User: The target is precorrin-3B C(17)-methyltransferase from Thermoprotei, with this sequence: MAGKIYIIGIGPGDEKNRTLRMLEAIKESDVIIAYTTYADLIKDLTDGKEVITARMKEELYRAKMAIKKALEGHTVALVSSGDPQVYGMAPPTLEMMCANNVNVDFEIIPGVTAALAAAARLGSPLSMDFAVISLSDLLVPAEEILHRVRKAAEGDFVIALYNPINKPLLLKAMEIIAEYRKGETPVGIVKGAYRENEEVIVTTLSEWKKYLDKINMVTMMIIGNSRSYICNGKIITPRGYTSRYDYVNAFNS

The starting design is an 89-residue minibinder: GESVEELYERMAALFREAMAEAEGKSYEEIFADWRQRLIDQGFSDEDLEYIDGYPSQAEELGQYEAVLDIEEFAERVLRNLRFNIEAMR

In silico complex, binder last:
Amino acid sequence: MAGKIYIIGIGPGDEKNRTLRMLEAIKESDVIIAYTTYADLIKDLTDGKEVITARMKEELYRAKMAIKKALEGHTVALVSSGDPQVYGMAPPTLEMMCANNVNVDFEIIPGVTAALAAAARLGSPLSMDFAVISLSDLLVPAEEILHRVRKAAEGDFVIALYNPINKPLLLKAMEIIAEYRKGETPVGIVKGAYRENEEVIVTTLSEWKKYLDKINMVTMMIIGNSRSYICNGKIITPRGYTSRYDYVNAFNS
Amino acid sequence: GESVEELYERMAALFREAMAEAEGKSYEEIFADWRQRLIDQGFSDEDLEYIDGYPSQAEELGQYEAVLDIEEFAERVLRNLRFNIEAMR
Repeated sequence: MAGKIYIIGIGPGDEKNRTLRMLEAIKESDVIIAYTTYADLIKDLTDGKEVITARMKEELYRAKMAIKKALEGHTVALVSSGDPQVYGMAPPTLEMMCANNVNVDFEIIPGVTAALAAAARLGSPLSMDFAVISLSDLLVPAEEILHRVRKAAEGDFVIALYNPINKPLLLKAMEIIAEYRKGETPVGIVKGAYRENEEVIVTTLSEWKKYLDKINMVTMMIIGNSRSYICNGKIITPRGYTSRYDYVNAFNS
Repeated sequence: GESVEELYERMAALFREAMAEAEGKSYEEIFADWRQRLIDQGFSDEDLEYIDGYPSQAEELGQYEAVLDIEEFAERVLRNLRFNIEAMR
């Protein structure tokens, strides 16, 4: 009997932001494959299953093992933090199957990616067009990353930055954004969204540097577009409703 | 004080020492070894900030189990180190 791969996003790491489909897929799986950090986040779900977390010296080992276990007839849960498409295991696994002409049954199971988790803690900063950009420059050259940051800033996109702990690249990226946006532009800094030691900071493009020492490996940054504003400690990016509606009149009529 | 080039060369030399012992090590282990060598040589907490981004990037490489050519890996790390020093100074 042929096996299957569930390529799963587990969300930000808390129990309540897991999807029902994720829970079903893990329950159906007899093999769990996850980077060690992510396996720890779901250890309540792994009882009675084979768990593969070992880092091997082989390229794309976990994607390869997921495919091999499925070819052996296992049901496999291949786990990513957040969502499997957003800096996760879905692309490399599908690429490997395609390159090797392997036709294993699979299903992509979305999860709450870090940008959405962080945004929910800040208000509604993502209400308009937004770009997700990672500040990780060992796989992608820094100049390519900074080019994308510039185009997103120029196009007035809300910008969600993954891996802002890479301070030198972060400083350059924020300098570029500042070329296009006012000092009052809202900047959200969220450490460990929905986790026990969550910290939520709402600041501005002119003041954000004073929080540089609070950025760690589980931090997301979101920079508002030209219309974003702060109200009662929350970041709001309007969709234009105020040009068509009177919110005060609508509420009180 | 110490110029950008002088600091870069001292940090890069210790990275090359860590790379000489890199066989069988993960990227995380290589960066941890480099950091420890810097600490043992008396580099300040401020100096160590130039390499604070590498653990996150090693985790990403570990997630994908990406295997960069060893010479390309070292070149990228050292280019990024110089960028890091220049960007924060």

Where does it sit?

Model: Its third and fourth helices lie against the target's S136 to P141 loop. On one side are target Y35, Y38, L60 to R62 and Y87 to M89; on the other, target N163 to K172. All structures and changes in binding described here are predictions, not measurements.

User: What does D52->S do?

Model: Binder D52 only grazes target I165. The design is a poorer predicted binder, with no reliable pose, and is set aside. So faint a contact does not explain the loss.

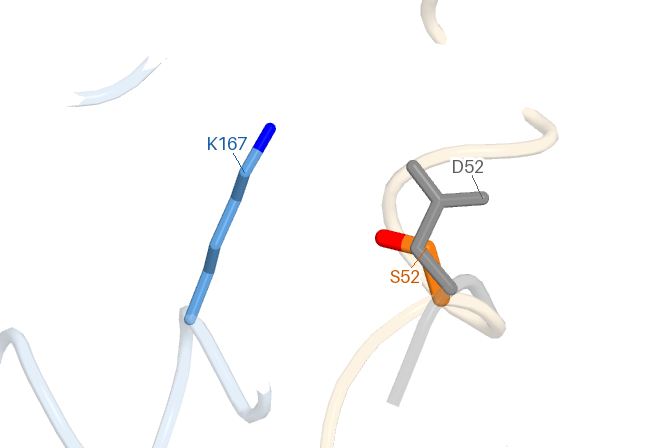
D52->S near target K167, overlaid on the earlier pose, with the old side chain gray, the new one orange and target residues blue. Here and below, any dashes link polar atoms that lie close in one sampled model; only those that persist from model to model count as bonds in the text.

User: And G62->V/N84->L?

Model: Binder G62 hydrogen-bonds through its backbone to target R62, and binder N84 rests on target P168. Predicted affinity rises, and this becomes the working design. V62 keeps the backbone bond, while L84 settles against target A142 and L169, nonpolar neighbors that plausibly suit leucine. Binder E49 and Y50 gain contact with target P168, and E49 with target K167, though the hydrogen bonds to target Y35 and N163 from binder E28 and S56 disappear. Neither mutation can take sole credit.

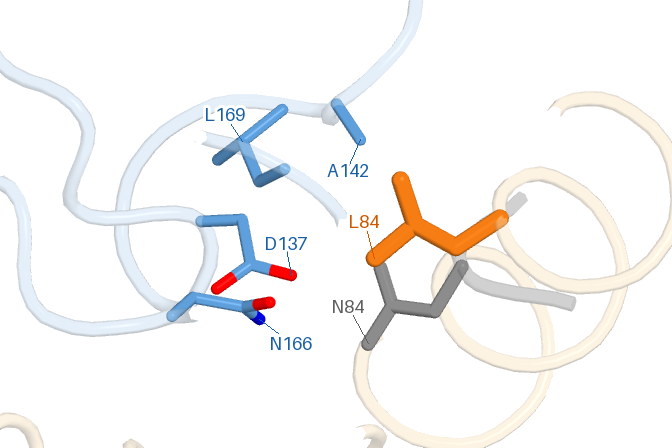
N84->L with target D137, A142, N166 and L169, the old binder overlaid on the new pose.

User: What about Y64->V/L84->F?

Model: Binder Y64 lies against target Y87 and G88 and hydrogen-bonds to the Y87 backbone; L84 touches target A142 and L169. The pair is predicted to be severely damaging, and no dependable pose emerges. Valine cannot make that side-chain bond and phenylalanine may crowd its site, so either could be responsible.

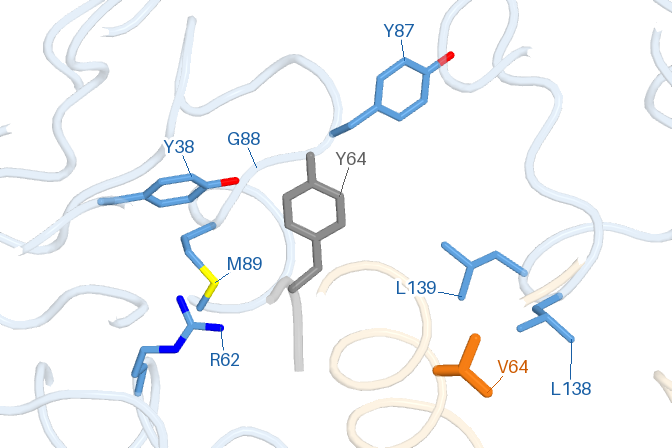
Y64->V near target Y87, G88 and M89, overlaid on the earlier pose.

User: How does Y54->K fare?

Model: In the working design, binder Y54 hydrogen-bonds to target D137 and lies against it and L138. Predicted affinity falls sharply, leaving the pose uncertain. Lysine could in principle pair with the aspartate, but probably cannot replace the ring's broad packing surface.

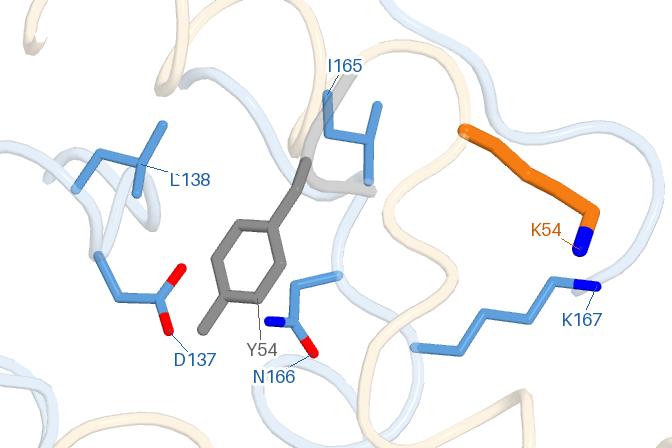
Y54->K near target D137 and L138, overlaid on the earlier pose.

User: What happens with F31->W/L84->A?

Model: Binder F31 leans on target L138, and L84 on target A142 and L169. This is a poorer predicted binder than the working design. It docks differently, with W31 making no consistent target contact and A84 touching target P168 instead. Extra bulk at 31 or lost nonpolar surface at 84 could each favor the shift.

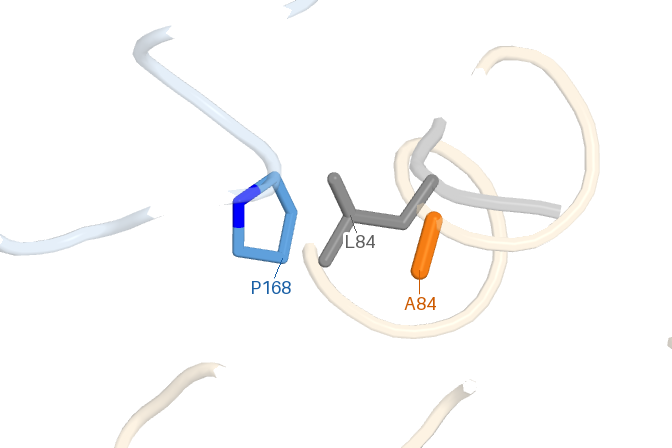
L84->A with target P168, the old binder overlaid on the new pose.

User: And Q63->L/F83->L?

Model: Binder Q63 touches target Y35, hydrogen-bonds to Y38 and bonds through its backbone to R62. Binder F83 covers target A142, E143 and L146. The design is a much poorer predicted binder and cannot be placed with confidence. Leucine removes a polar group at 63 and shrinks the packing surface at 83; both may matter.

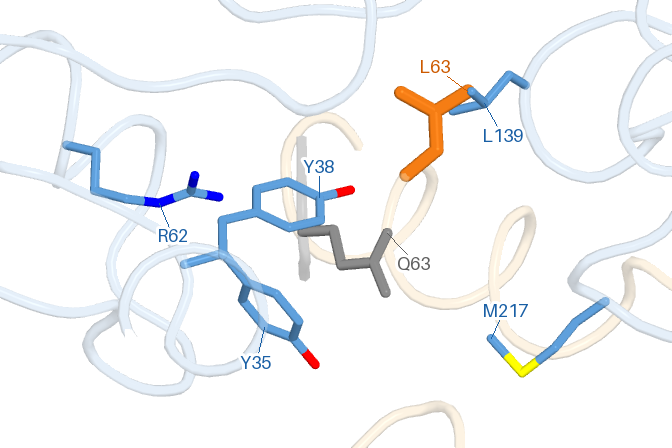
Q63->L near target Y35, Y38 and R62, overlaid on the earlier pose.

User: What of Y54->M/Q63->E?

Model: Binder Y54 and Q63 hydrogen-bond to target D137 and Y38, respectively. Predicted affinity drops steeply, with no convincing pose. Methionine lacks tyrosine's ring and hydroxyl, while glutamate trades an amide's hydrogen-bond donor for a negative charge. Their effects cannot be separated here.

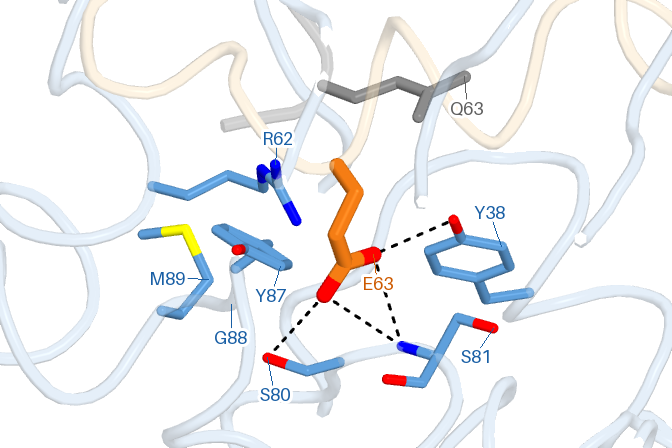
Q63->E with target Y38, R62, Y87 and M89.

User: What does L61->F do?

Model: Binder L61 sits against target L139. The mutation is predicted to be highly damaging, and the pose becomes unreliable. Both side chains are hydrophobic, so shape is the likely issue: a rigid ring may not fit where leucine does.

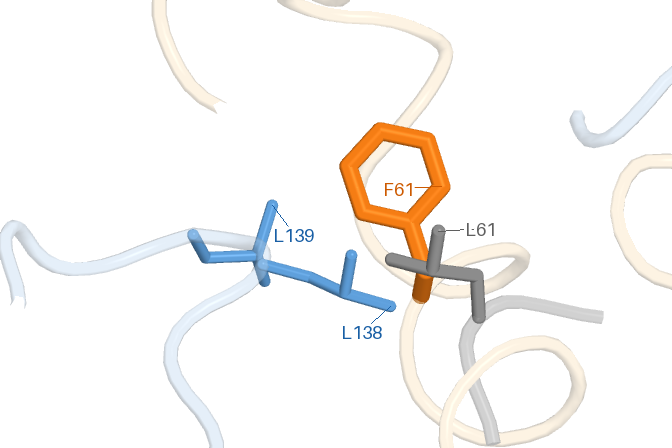
L61->F with target L138 and L139.

User: And L61->F/Y64->F together?

Model: Binder L61 meets target L139, while Y64 touches target Y87 and G88 and bonds to the Y87 backbone. Predicted affinity lies far below the working design's, again without a trustworthy pose. F64 lacks the bonding hydroxyl, but L61->F alone causes a large loss, so this says little about position 64.

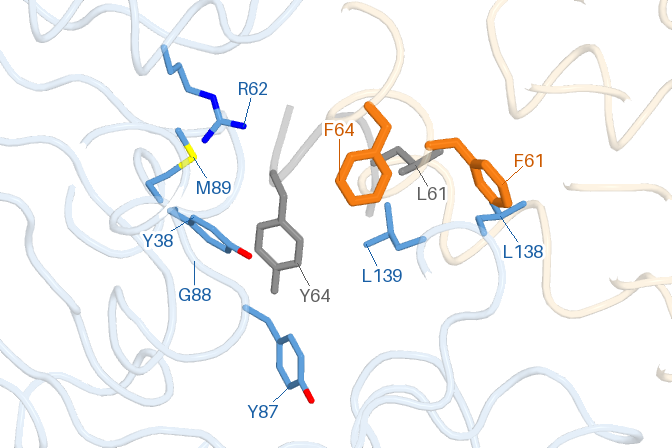
L61->F/Y64->F near target Y87, G88 and L139, overlaid on the earlier pose.

User: What about Y64->Q?

Model: Binder Y64 has that same backbone partner, target Y87, and also touches G88. The mutation is predicted to be strongly advantageous and joins G62->V/N84->L in the working design. Q64 keeps the hydrogen bond and packing with target Y87 but leaves G88. Elsewhere, binder F73 gains contact with target L138, and binder A87 loses a backbone bond to target K172. A slimmer, flexible amide may supply the hydrogen bond with less crowding, something the valine and phenylalanine side chains cannot do.

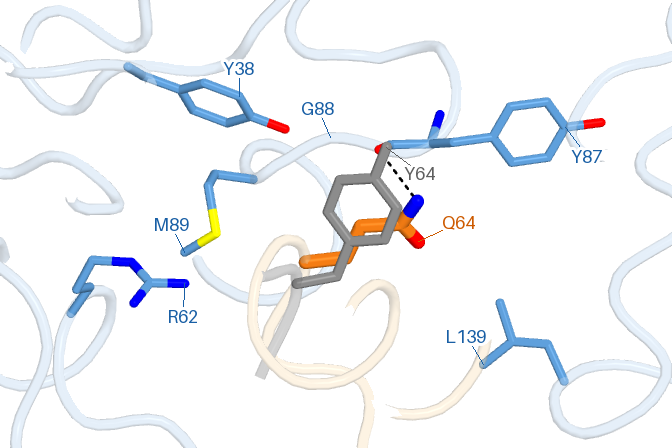
Y64->Q with target Y38, R62, Y87, G88, M89 and L139.

User: How does Q57->H fare?

Model: Binder Q57 hydrogen-bonds to target S136 and D137 and to the backbone of D137 and L138, packing along that loop. The design is a far poorer predicted binder, with no settled pose. Histidine is polar too, but its ring probably cannot match the reach and geometry of glutamine's donor and acceptor.

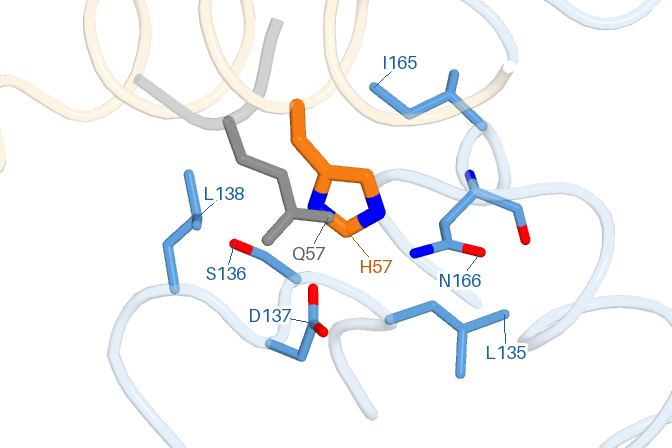
Q57->H with target S136, D137 and L138.

User: And E49->Q?

Model: Binder E49 forms a salt bridge with target K167 and lies against it and P168. Predicted affinity falls substantially. Q49 retains only the P168 contact, while binder F73 leaves target L138 and binder N80 loses a hydrogen bond to target D137. Since glutamine is nearly the same size, the missing charge is the likely cause.

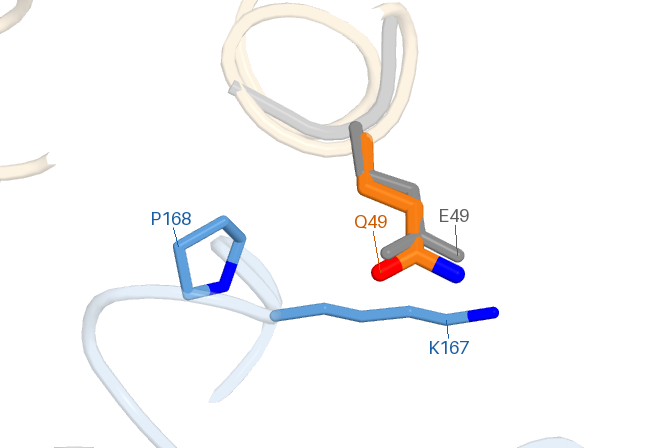
E49->Q with target K167 and P168.

User: What happens with F31->H?

Model: Binder F31 rests on target L138. The change is predicted to be very damaging, and no credible pose remains. A smaller, polar ring is probably a poor partner for leucine, and may also disturb the binder's own packing.

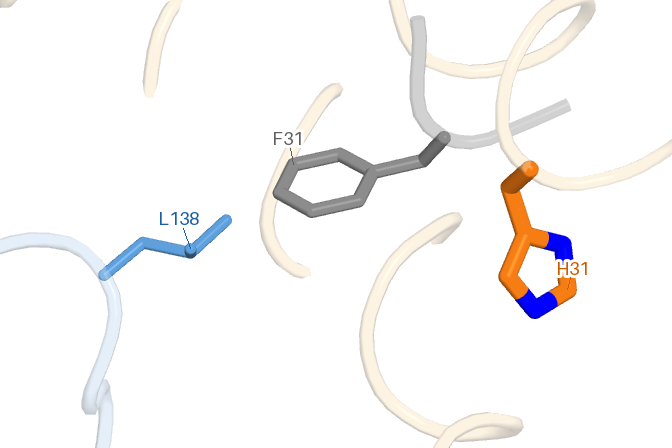
F31->H with target L138.

User: What about F31->Y/E65->S?

Model: Binder F31 touches target L138. Binder E65 lies against target L60, Y61, R62 and M89, hydrogen-bonding to the backbone from Y61 to A63. Predicted affinity is much lower, and the placement is uncertain. Serine may be too short to reach that backbone, though the added hydroxyl at 31 could also contribute.

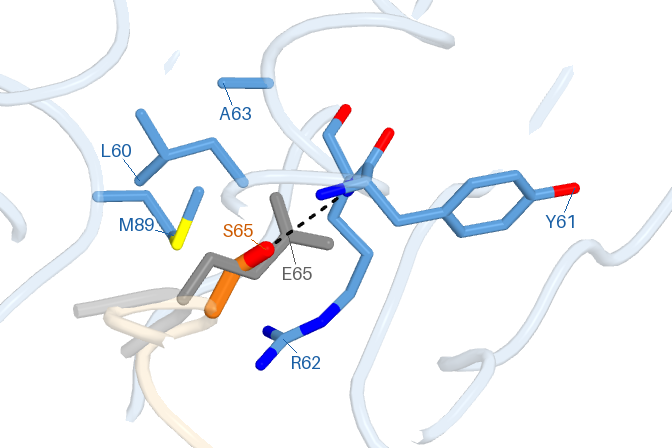
E65->S with target L60, Y61, R62, A63 and M89.

User: And Y54->L?

Model: Binder Y54 packs across target D137 and L138 and bonds to D137. This is a much poorer predicted binder, lacking a reliable pose. With lysine also disfavored, neither hydrophobicity nor positive charge seems sufficient; the position probably needs tyrosine's combination of ring and hydroxyl.

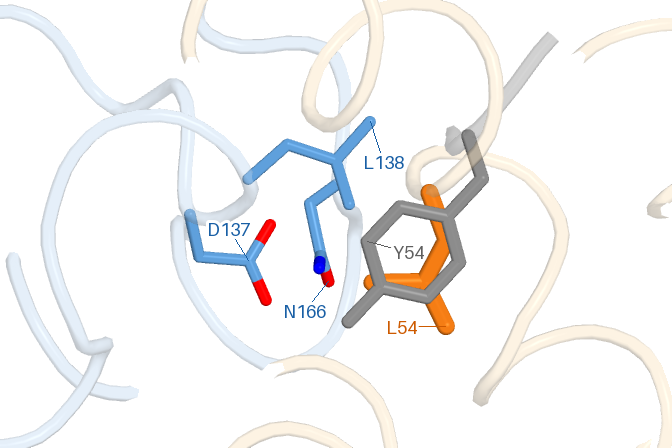
Y54->L near target D137, L138 and N166, overlaid on the earlier pose.

User: What does E60->Y/N80->M do?

Model: Binder E60 hydrogen-bonds to target S136 and N163. Binder N80 bonds to target D137 and to the backbone of D137 and A142. The pair is predicted to be severely damaging, with no dependable pose. Tyrosine may be too bulky and methionine cannot reproduce the amide's bonds, but neither is examined alone.

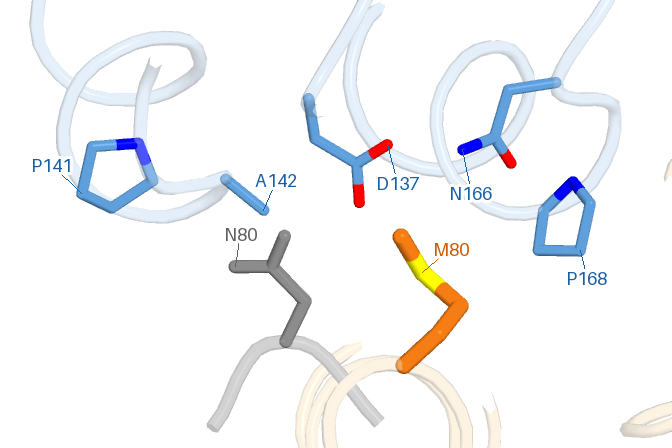
N80->M with target D137, P141, A142, N166 and P168.

User: And F31->L/E65->N?

Model: Binder F31 contacts target L138, while E65 packs on target L60 to R62 and M89 and bonds to the Y61 to A63 backbone. Predicted affinity falls a long way. L31 has no lasting target contact; N65 keeps the backbone bonds but stops packing on target Y61. Shorter side chains or the lost charge may be responsible, and those bonds alone are evidently not enough.

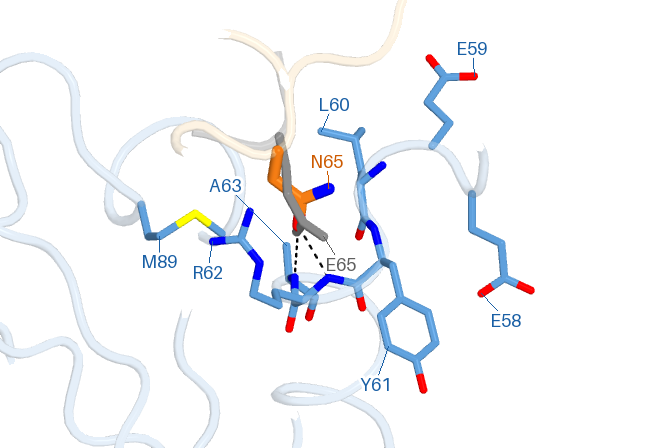
E65->N with target L60, Y61, R62, A63 and M89.

User: Which design comes out best overall?

Model: The one carrying G62->V/Y64->Q/N84->L. It is a far better predicted binder than the start, and its interface is modelled with confidence.

Its sequence is: GESVEELYERMAALFREAMAEAEGKSYEEIFADWRQRLIDQGFSDEDLEYIDGYPSQAEELVQQEAVLDIEEFAERVLRNLRFLIEAMR

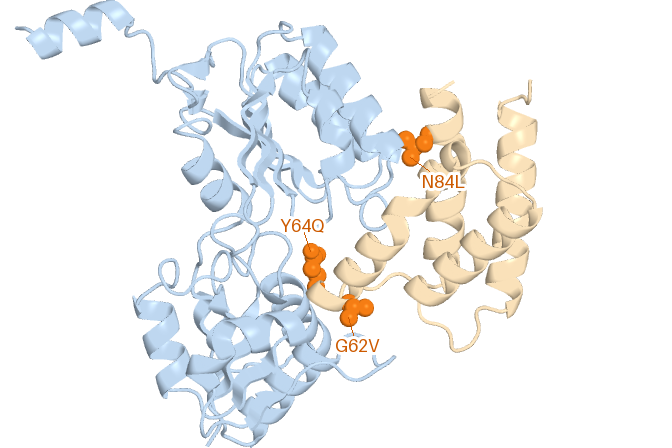
The final complex, with the target pale blue, the binder pale orange and side chains that differ from the start as orange spheres.

User: What does this target want from a binder?

Model: The predictions favor a close fit around the target's S136 to L139 stretch. On the binder, that means glutamine at 57 for hydrogen bonds, tyrosine at 54 for both bonding and packing, phenylalanine at 31 against target L138, and leucine at 61 against target L139. Binder E60 and N80 add polar contacts, though their importance rests on a paired change.

On one flank, the predictions favor a negative charge at binder 49 facing target K167. Nonpolar F83 and L84 cover the area around target A142, with L84's benefit seen only alongside V62. On the other flank, they favor glutamine over tyrosine at binder 64, bonding to the target Y87 backbone. Binder Q63 and E65 also look worth keeping for their bonds to target Y38 and the Y61 to A63 backbone, although each changes only in pairs.

The clearest things to avoid are neutralizing binder 49, putting a ring at 57 or 61, removing the ring at 54, and making 31 polar. Even a marginal contact such as binder D52 is not necessarily free to change.